A tryptophan sits in a helix of this target, a tetratricopeptide repeat protein from Bacteroidales, offering a broad aromatic face to the nanobody designed against it. Every structure and binding effect described here is a computational prediction, not a measurement.

The target: MEQLNTIKELINQGSVEGAIQRLDQMLQTDFPGKDEAYYLRGNAYRKLGNWQQALNNYRYAIDLNPESPAQQAHQMVMDILNFFNKDMYNQ

The starting nanobody: QVQLQESGGGLVQPGGSLRLSCAASGLTFRIGLVGWFRQAPGKEREFVAMILGSGGITDYADSVKGRFTISRDNGKNTVYLQMDSLKPEDTAVYYCAAADFEDDGDYVRIKEASWGQGTQVTVSS

Co-folded model of the target and the binder:
């Protein structure tokens, strides 16, 4: 059975497009661990520089599991989006 | 090393348009954060616009929304600021800045921003 651990390795090795294709196929079905699959797809999109899709997938993971590591990942992306505004925003 | 070079500034009449360019060497803008800032004489540097990543999440200062558009060329390390409907109050030196990221798979860390030298925009009759 294709494992989420295998997909995690693809992402770490930089094979992010392949990881997304596999995750897309898995997510068309119902299975335990969909929250982890969404989290991994968020990580893959982040490595591609597609920050909007990263946020979308992190939100999907959080909706399924509020304890998902996507919580922290989502917050890190929000901090990045505010970096110039937060640090440069007037008083 | 990341080097940023602005170009496209100049003198323009009110209501006119200019397009600024920010070109990078040494690093790619594709996954990073790029912003435009401006500083008028005697004032603090202020945020104008930003673009994040290849998918192009953008944000703008309220004073320029609807008039300025930030974009990127995915095939080049270049970010543009299209400035339309220019007003005298847009007169300033415009700077681009870039922040890159370290991504270890679990965490993303923002690196210190690099700044360009600036390009003058003057809007005058």
């Amino acid at each position: 059975m294709e494992q989420l651990n295998t997909i995690k390795e693809l992402i770490n090795q930089g094979s992010v497009e392949g990881a997304i294709q596999r995750l897309d196929q898995m997510l068309q079905t119902d299975f335990p661990g969909k929250d982890e699959a969404y989290y991994l797809r968020g990580n893959a999109y982040r490595k591609l520089g597609n920050w909007q899709q990263a946020l979308n997938n992190y939100r999907y993971a959080i909706d399924l599991n509020p304890e998902s590591p996507a919580q922290q990942a989502h917050q890190m992306v929000m901090d990045i989006l505010n970096f110039f505004n937060k640090d440069m925003y007037n008083q | 090393q990341v080097q940023l070079q602005e170009s496209g500034g100049g003198l323009v009449q009110p209501g006119g348009s200019l397009r600024l360019s920010c070109a990078a060497s040494g690093l790619t803008f594709r996954i990073g954060l790029v912003g435009w800032f401006r500083q008028a004489p005697g004032k603090e540097r202020e945020f104008v616009a930003m673009i994040l990543g290849s998918g192009g999440i953008t944000d703008y200062a309220d004073s320029v929304k609807g008039r300025f558009t930030i974009s990127r060329d995915n095939g080049k390390n270049t970010v543009y600021l299209q400035m339309d409907s220019l007003k005298p109050e847009d007169t300033a030196v415009y700077y681009c800045a870039a922040a890159d990221f370290e991504d270890d798979g679990d965490y993303v860390r923002i690196k210190e921003a690099s700044w360009g030298q600036g390009t003058q925009v003057t809007v005058s009759s």

Numbering runs sequentially along each chain, with no antibody scheme. The tryptophan is target W51, flanked by the G49 loop and the hydrophobic I80, L81, F83 and F84. All mutations are in the nanobody, and each trial is compared with the current lead, initially the starting design.

Trial 1. What does G53R + I57V do in CDR2?

Result: The pair is predicted to destabilize the complex severely, and no reliable pose emerges. G53 only grazes target G49 and W51, while I57 rests against target W51, Q52 and L81. Arginine may crowd the loop and valine may fall short of the patch, but the two effects cannot be separated.

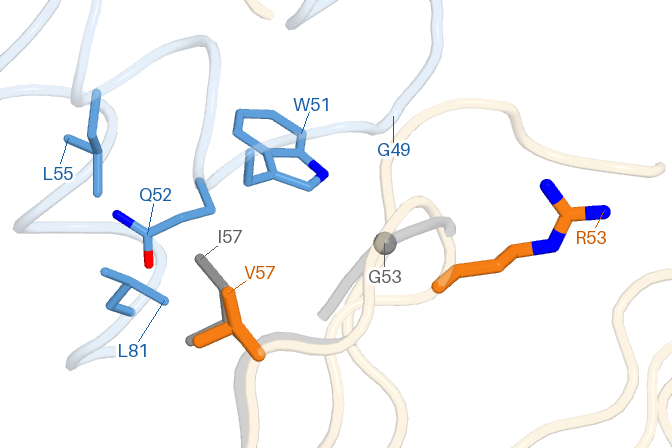
G53R + I57V laid onto the earlier pose near target G49, W51 and L81, with old side chains gray, new ones orange and target residues blue. Only one of the repeated predictions is pictured each time, with dashes for its possible hydrogen bonds; a bond that most other predictions lack is treated as absent in the text.

Trial 2. How does A99V fare in CDR3?

Result: Predicted binding is essentially unchanged, so the lead stays. Alanine touches target F83, and the larger valine reaches F84 too, as does nanobody A97. The extra hydrophobic contact brings no clear benefit here.

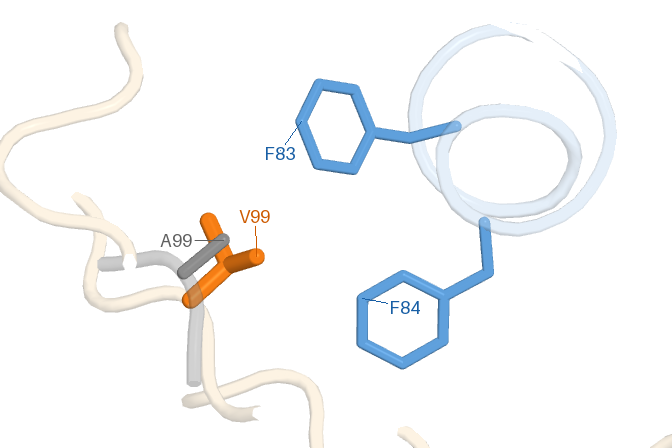
A99V beside target F83 and F84.

Trial 3. What about I31Y + L52V?

Result: This is a much poorer predicted binder, with no dependable placement. In CDR1, I31 lies against target G49 and hydrogen-bonds through its backbone to W51. In CDR2, L52 spans target W51, I80 and L81. Tyrosine could be too bulky for the first spot, or valine too short for the second.

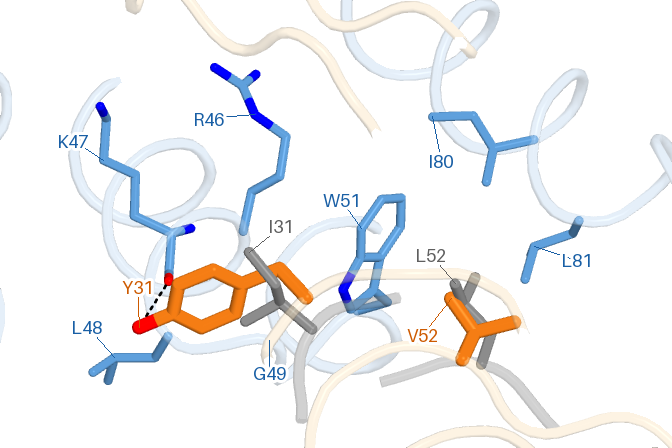
I31Y + L52V near target G49, W51, I80 and L81.

Trial 4. What happens with Y107S in CDR3?

Result: The modelled interaction gets weaker, and the pose becomes uncertain. The tyrosine ring lies along target Q72 and M76, a surface that little serine probably cannot cover.

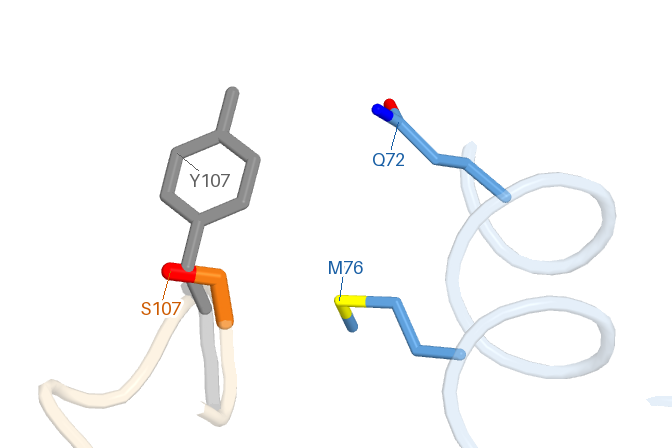
Y107S beside target Q72 and M76.

Trial 5. How does L33F + S54T play out?

Result: The predicted effect is strongly negative, leaving no trustworthy pose. L33 in CDR1 nestles against target F83 and F84, and S54 in CDR2 forms a backbone hydrogen bond with target G49. A rigid ring might overfill the first site, while threonine's branch might strain the loop.

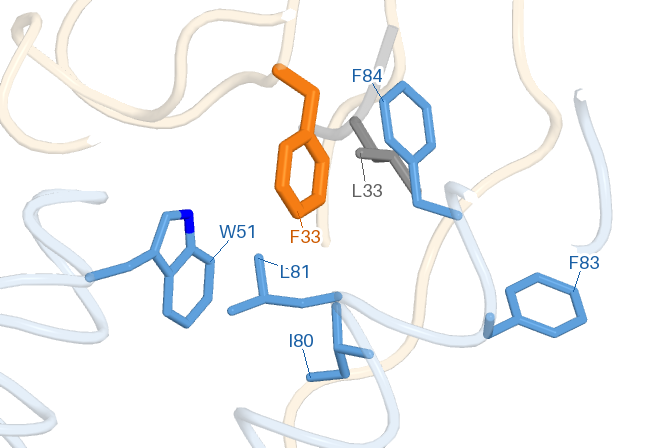
L33F near target W51, I80, F83 and F84.

Trial 6. And L33I + G53A?

Result: These mutations are predicted to impair binding badly, and the nanobody cannot be placed with confidence. Isoleucine branches closer to the backbone than leucine, which may spoil the fit against target F83 and F84. Alternatively, the turn beside target G49 and W51 may need glycine's flexibility.

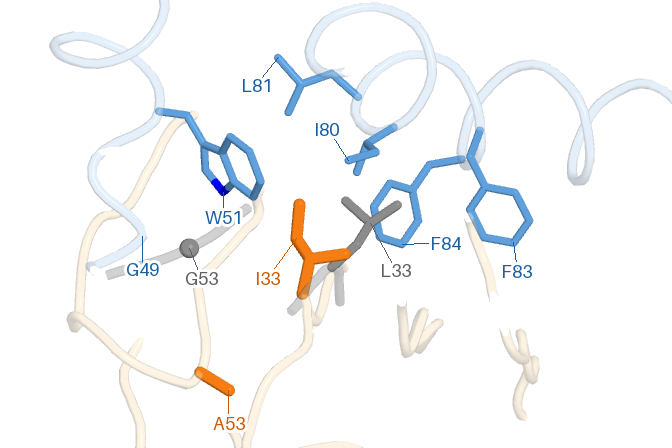
L33I + G53A near target G49, W51, F83 and F84.

Trial 7. What comes of G35L + I110L?

Result: The modelled interaction gets far weaker, with no convincing pose. G35 in CDR1 just brushes target F84, so leucine may take up room that the ring needs. The swap at I110 in CDR3 could also disturb its fit against target I80 and F83.

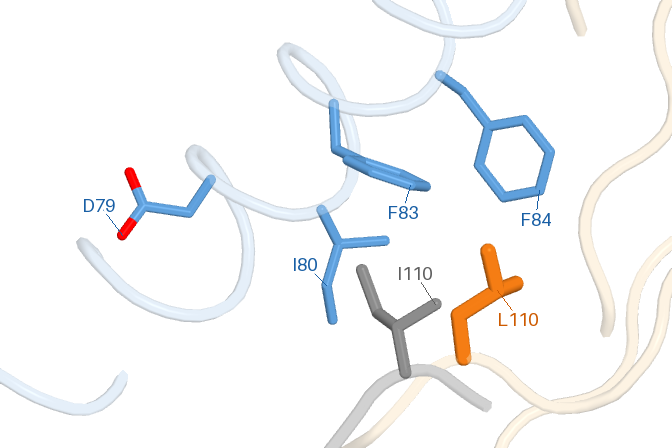
I110L near target I80, F83 and F84.

Trial 8. What does G32A do in CDR1?

Result: It is predicted to stabilize the complex, and the variant becomes the current lead. Neither glycine nor alanine makes lasting contact with the target here. Nearby, nanobody R30 gains contact with target L48, while nanobody I110 loses target I80. The effect seems indirect, perhaps because alanine restricts the loop to a useful shape.

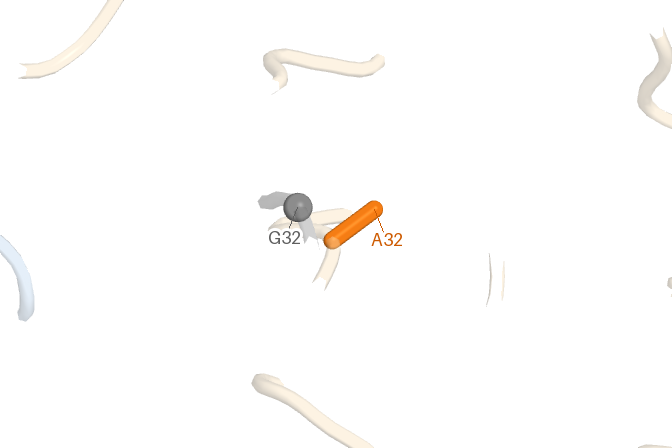
G32A, with no target residue close enough to be drawn.

Trial 9. How does the lead respond to I57Q + Y107D?

Result: The predicted effect is sharply negative, and the pose is unresolved. Both mutations put polar groups where large side chains cover the target: I57 over W51, Q52 and L81, and Y107 over Q72 and M76. Either loss of nonpolar surface could be responsible.

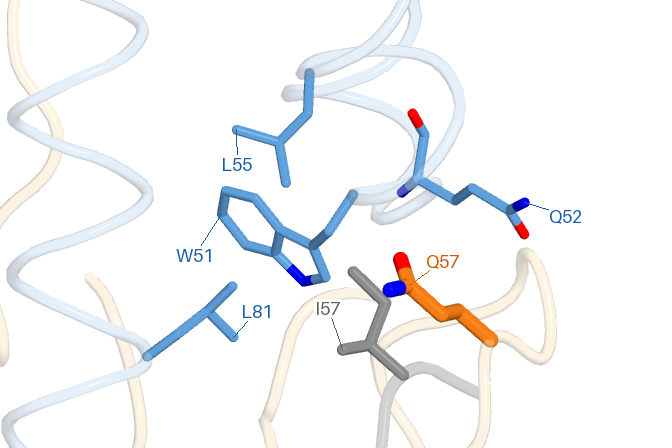
I57Q near target W51, Q52 and L81.

Trial 10. What about A97S + A113Q in CDR3?

Result: The variant is a better predicted binder and takes over as the current lead, keeping G32A. Serine 97 touches target F84 more lightly than alanine did. Position 113 goes from skimming F84 to lying against both target F83 and F84, and nanobody I110 regains target I80. Glutamine's longer reach is a plausible explanation, though neither mutation is tested alone.

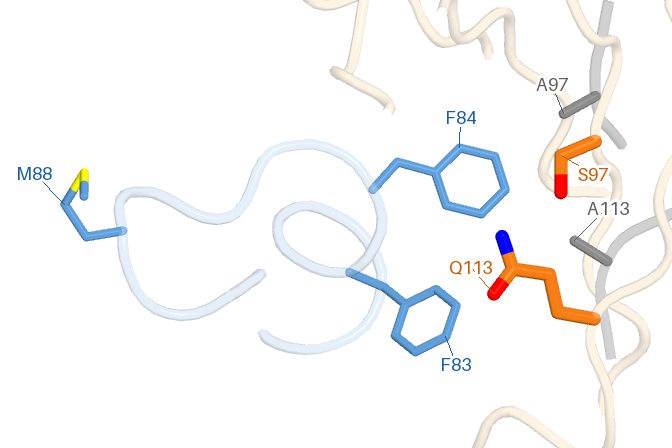
A97S + A113Q near target F83, F84 and M88.

Trial 11. What follows from S97A + Y107S?

Result: The pair is predicted to impair binding. The restored alanine meets target M88, while serine 107 gives up target Q72 and M76 and only grazes R46. New contacts form with target Y89 and K47, but nanobody L33 loses target F83, and nanobody L52 and V108 lose target I80. Given trial 4, removing the tyrosine probably contributes.

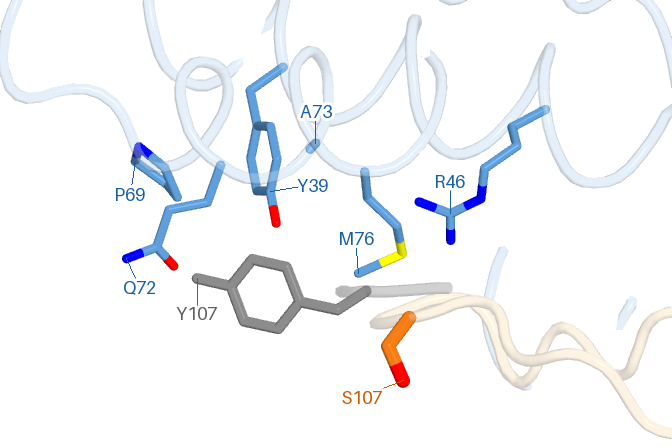
Y107S near target R46, Q72 and M76.

Trial 12. How does I57F fare?

Result: It is a far poorer predicted binder. Phenylalanine keeps isoleucine's contacts with target W51, Q52 and L81 and even adds L55. Yet nanobody R30 loses its hydrogen bonds to the backbone of target K47 and L48, along with its packing against L48. The larger ring may nudge the nanobody out of position, so a local gain could carry a cost elsewhere.

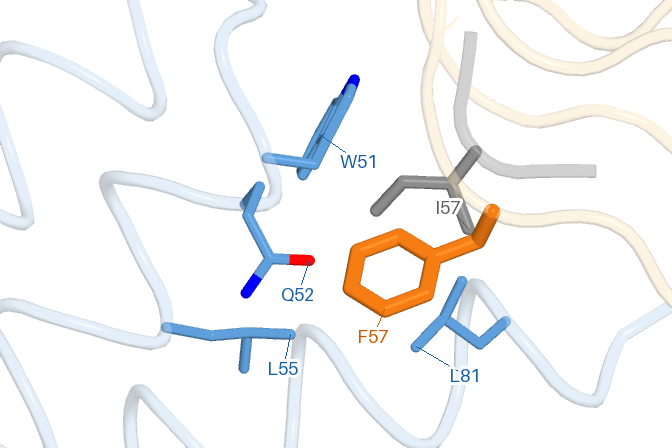
I57F near target W51, Q52, L55 and L81.

Trial 13. What does I57V + Y107N do?

Result: The modelled interaction gets much weaker, and no credible pose is found. Valine offers less surface to target W51, Q52 and L81, and asparagine cannot match a ring against target Q72 and M76. The blame cannot be divided, although smaller, larger and polar replacements for I57 have all appeared in poorer predicted binders.

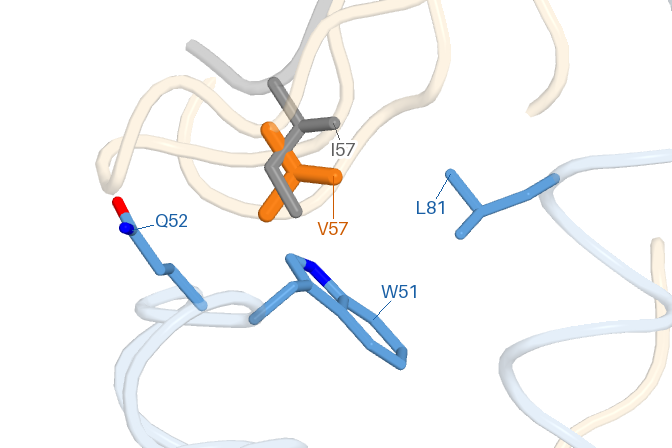
I57V beside target W51, Q52 and L81.

Trial 14. What happens with D106S + R109G in CDR3?

Result: The pair is predicted to destabilize the complex greatly. D106 hydrogen-bonds to target Y39 through both side chain and backbone, whereas serine merely brushes target R46 and M76. R109 has no lasting target contact, and glycine only skims target I80. Nanobody Y107 loses target Q72 and M76, and nanobody R30 loses its bond to target K47. Glycine may loosen the loop.

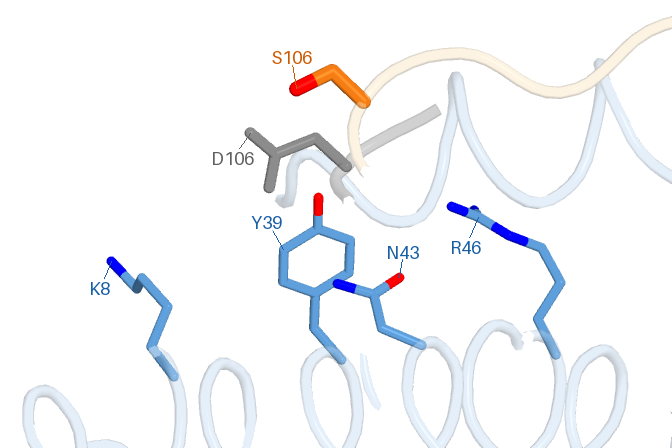
D106S near target Y39, N43 and R46.

Trial 15. And E102D + D106S?

Result: The predicted effect is negative, so the lead stands. Position 102 in CDR3 has no persistent target contact with either acid. Serine 106 trades the hydrogen bonds to target Y39 for glancing contact with Y39 and R46, and nanobody Y107 loses target Q72. These losses may matter, or the shorter acid may reshape the loop.

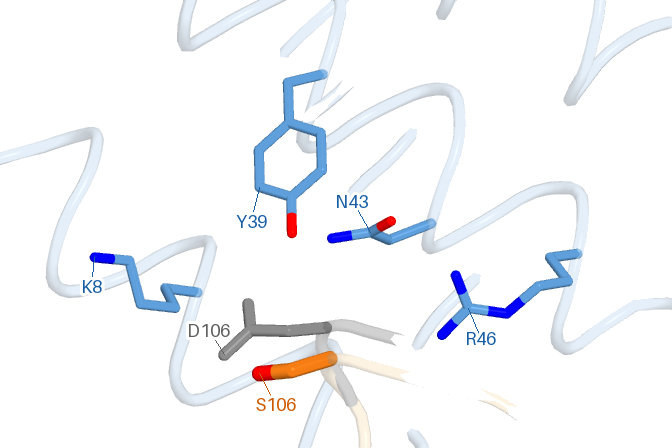
D106S with target K8, Y39, N43 and R46.

Trial 16. What does S54N do in CDR2?

Result: Predicted binding stays about level, and the mutation is not kept. In the current lead, serine only grazes target L48 and G49. Asparagine hydrogen-bonds to the backbone of both and lies against G49. The new bonds may do little more than replace bonds to water.

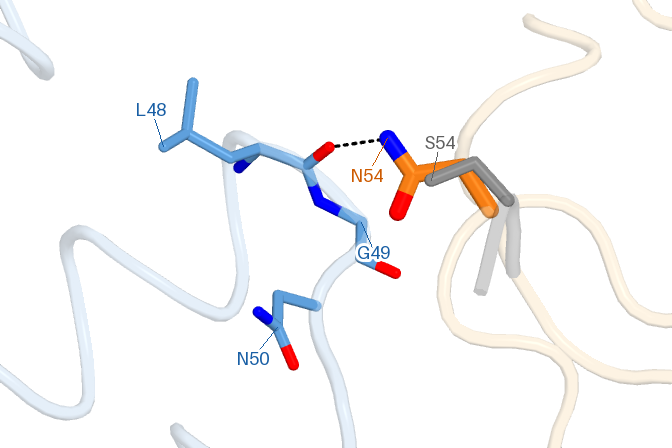
S54N beside target L48, G49 and N50.

Trial 17. How does L33F + G105S turn out?

Result: It is predicted to impair binding heavily, with the placement left in doubt. L33F again changes the side chain facing target F83 and F84. G105 in CDR3 hydrogen-bonds through its backbone to target N43 and R46, in a geometry that serine might disturb. Crowding at position 33 would fit trial 5 too, but is not isolated in either.

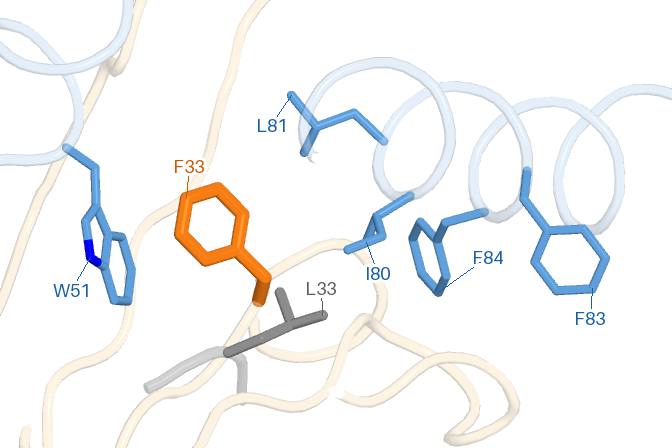
L33F near target I80, L81, F83 and F84.

Trial 18. What about G105L + I110D?

Result: The modelled interaction gets weaker, and the pose shifts. Leucine 105 meets target M76 in place of the backbone bonds to N43 and R46. Aspartate 110 leaves target I80 and F83, as one might expect of a charge facing a greasy surface. Nanobody F101 and K111 pick up target F83, but nanobody I31 loses target G49 and W51, and nanobody R30 loses its bond to target L48.

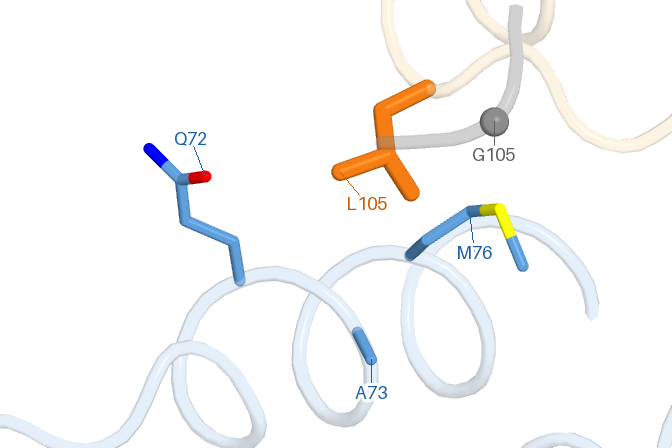
G105L near target Q72, A73 and M76, with the old binder laid onto the new pose.

Trial 19. What does A99V + D106S do?

Result: The combination is predicted to improve binding and becomes the current lead. Alanine 99 only skims target F84, while valine sits against both F83 and F84. Serine 106 gives up the bonds to target Y39 for light contact with K8, N12, Y39, N43 and R46. Nanobody G55 gains a backbone bond with target G49, and nanobody D103 meets target K47, while nanobody R30, G105 and Y107 lose links to target L48, R46 and Q72, respectively.

A99V was neutral in the starting design, and D106S appeared in two poorer predicted binders, so context seems to matter. The contacts do not settle which mutation deserves credit.

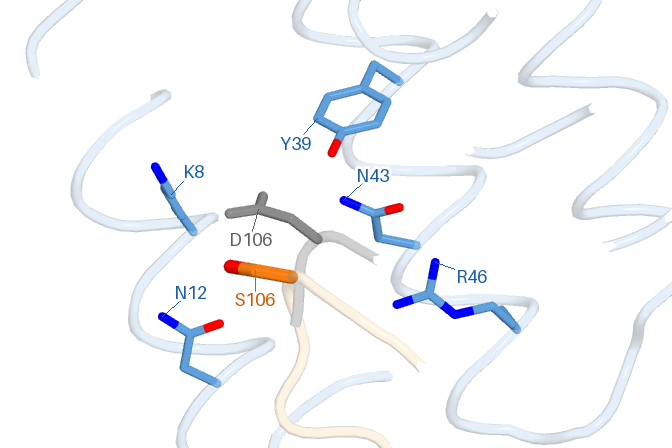
D106S near target K8, N12, Y39, N43 and R46.

The best design overall carries G32A + A97S + A99V + D106S + A113Q. It is a far better predicted binder than the start, though its modelled interface is only moderately confident.

Its sequence: QVQLQESGGGLVQPGGSLRLSCAASGLTFRIALVGWFRQAPGKEREFVAMILGSGGITDYADSVKGRFTISRDNGKNTVYLQMDSLKPEDTAVYYCSAVDFEDDGSYVRIKEQSWGQGTQVTVSS

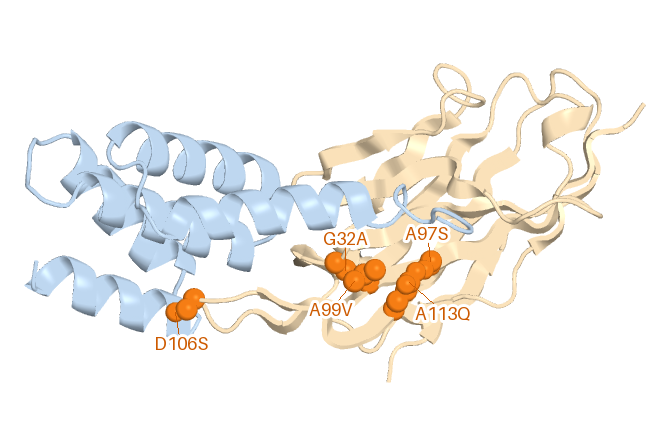
The final complex, with the target pale blue, the nanobody pale orange and side chains that differ from the start as orange spheres.

So what does this target want? The predictions favor closely fitted hydrophobic side chains over its nonpolar patch. Nanobody L52, I57 and F101 surround target W51 and reach I80 or L81. Nanobody L33, V99, I110 and the long Q113 cover target F83, while L33, V99, F37, F47 and M50 meet target F84.

At the edges, the predictions favor keeping the polar anchors: nanobody I31, S54 and G55 bond through their backbones to target W51 or G49, nanobody R30 bonds to the backbone of target K47, and nanobody D103 forms a salt bridge with target R46. They also favor alanine over glycine at nanobody position 32, and tyrosine over serine at 107, although that ring's contacts fade in the final model.

On the nanobody, the predictions argue against phenylalanine at 57 and, less directly because the mutations came in pairs, against reshaping L33 or L52, shrinking I57, putting a charge at 110 or replacing the glycines at 35, 53 and 105. Extra contacts alone do not ensure better predicted binding, so judge each mutation by what happens across the whole interface.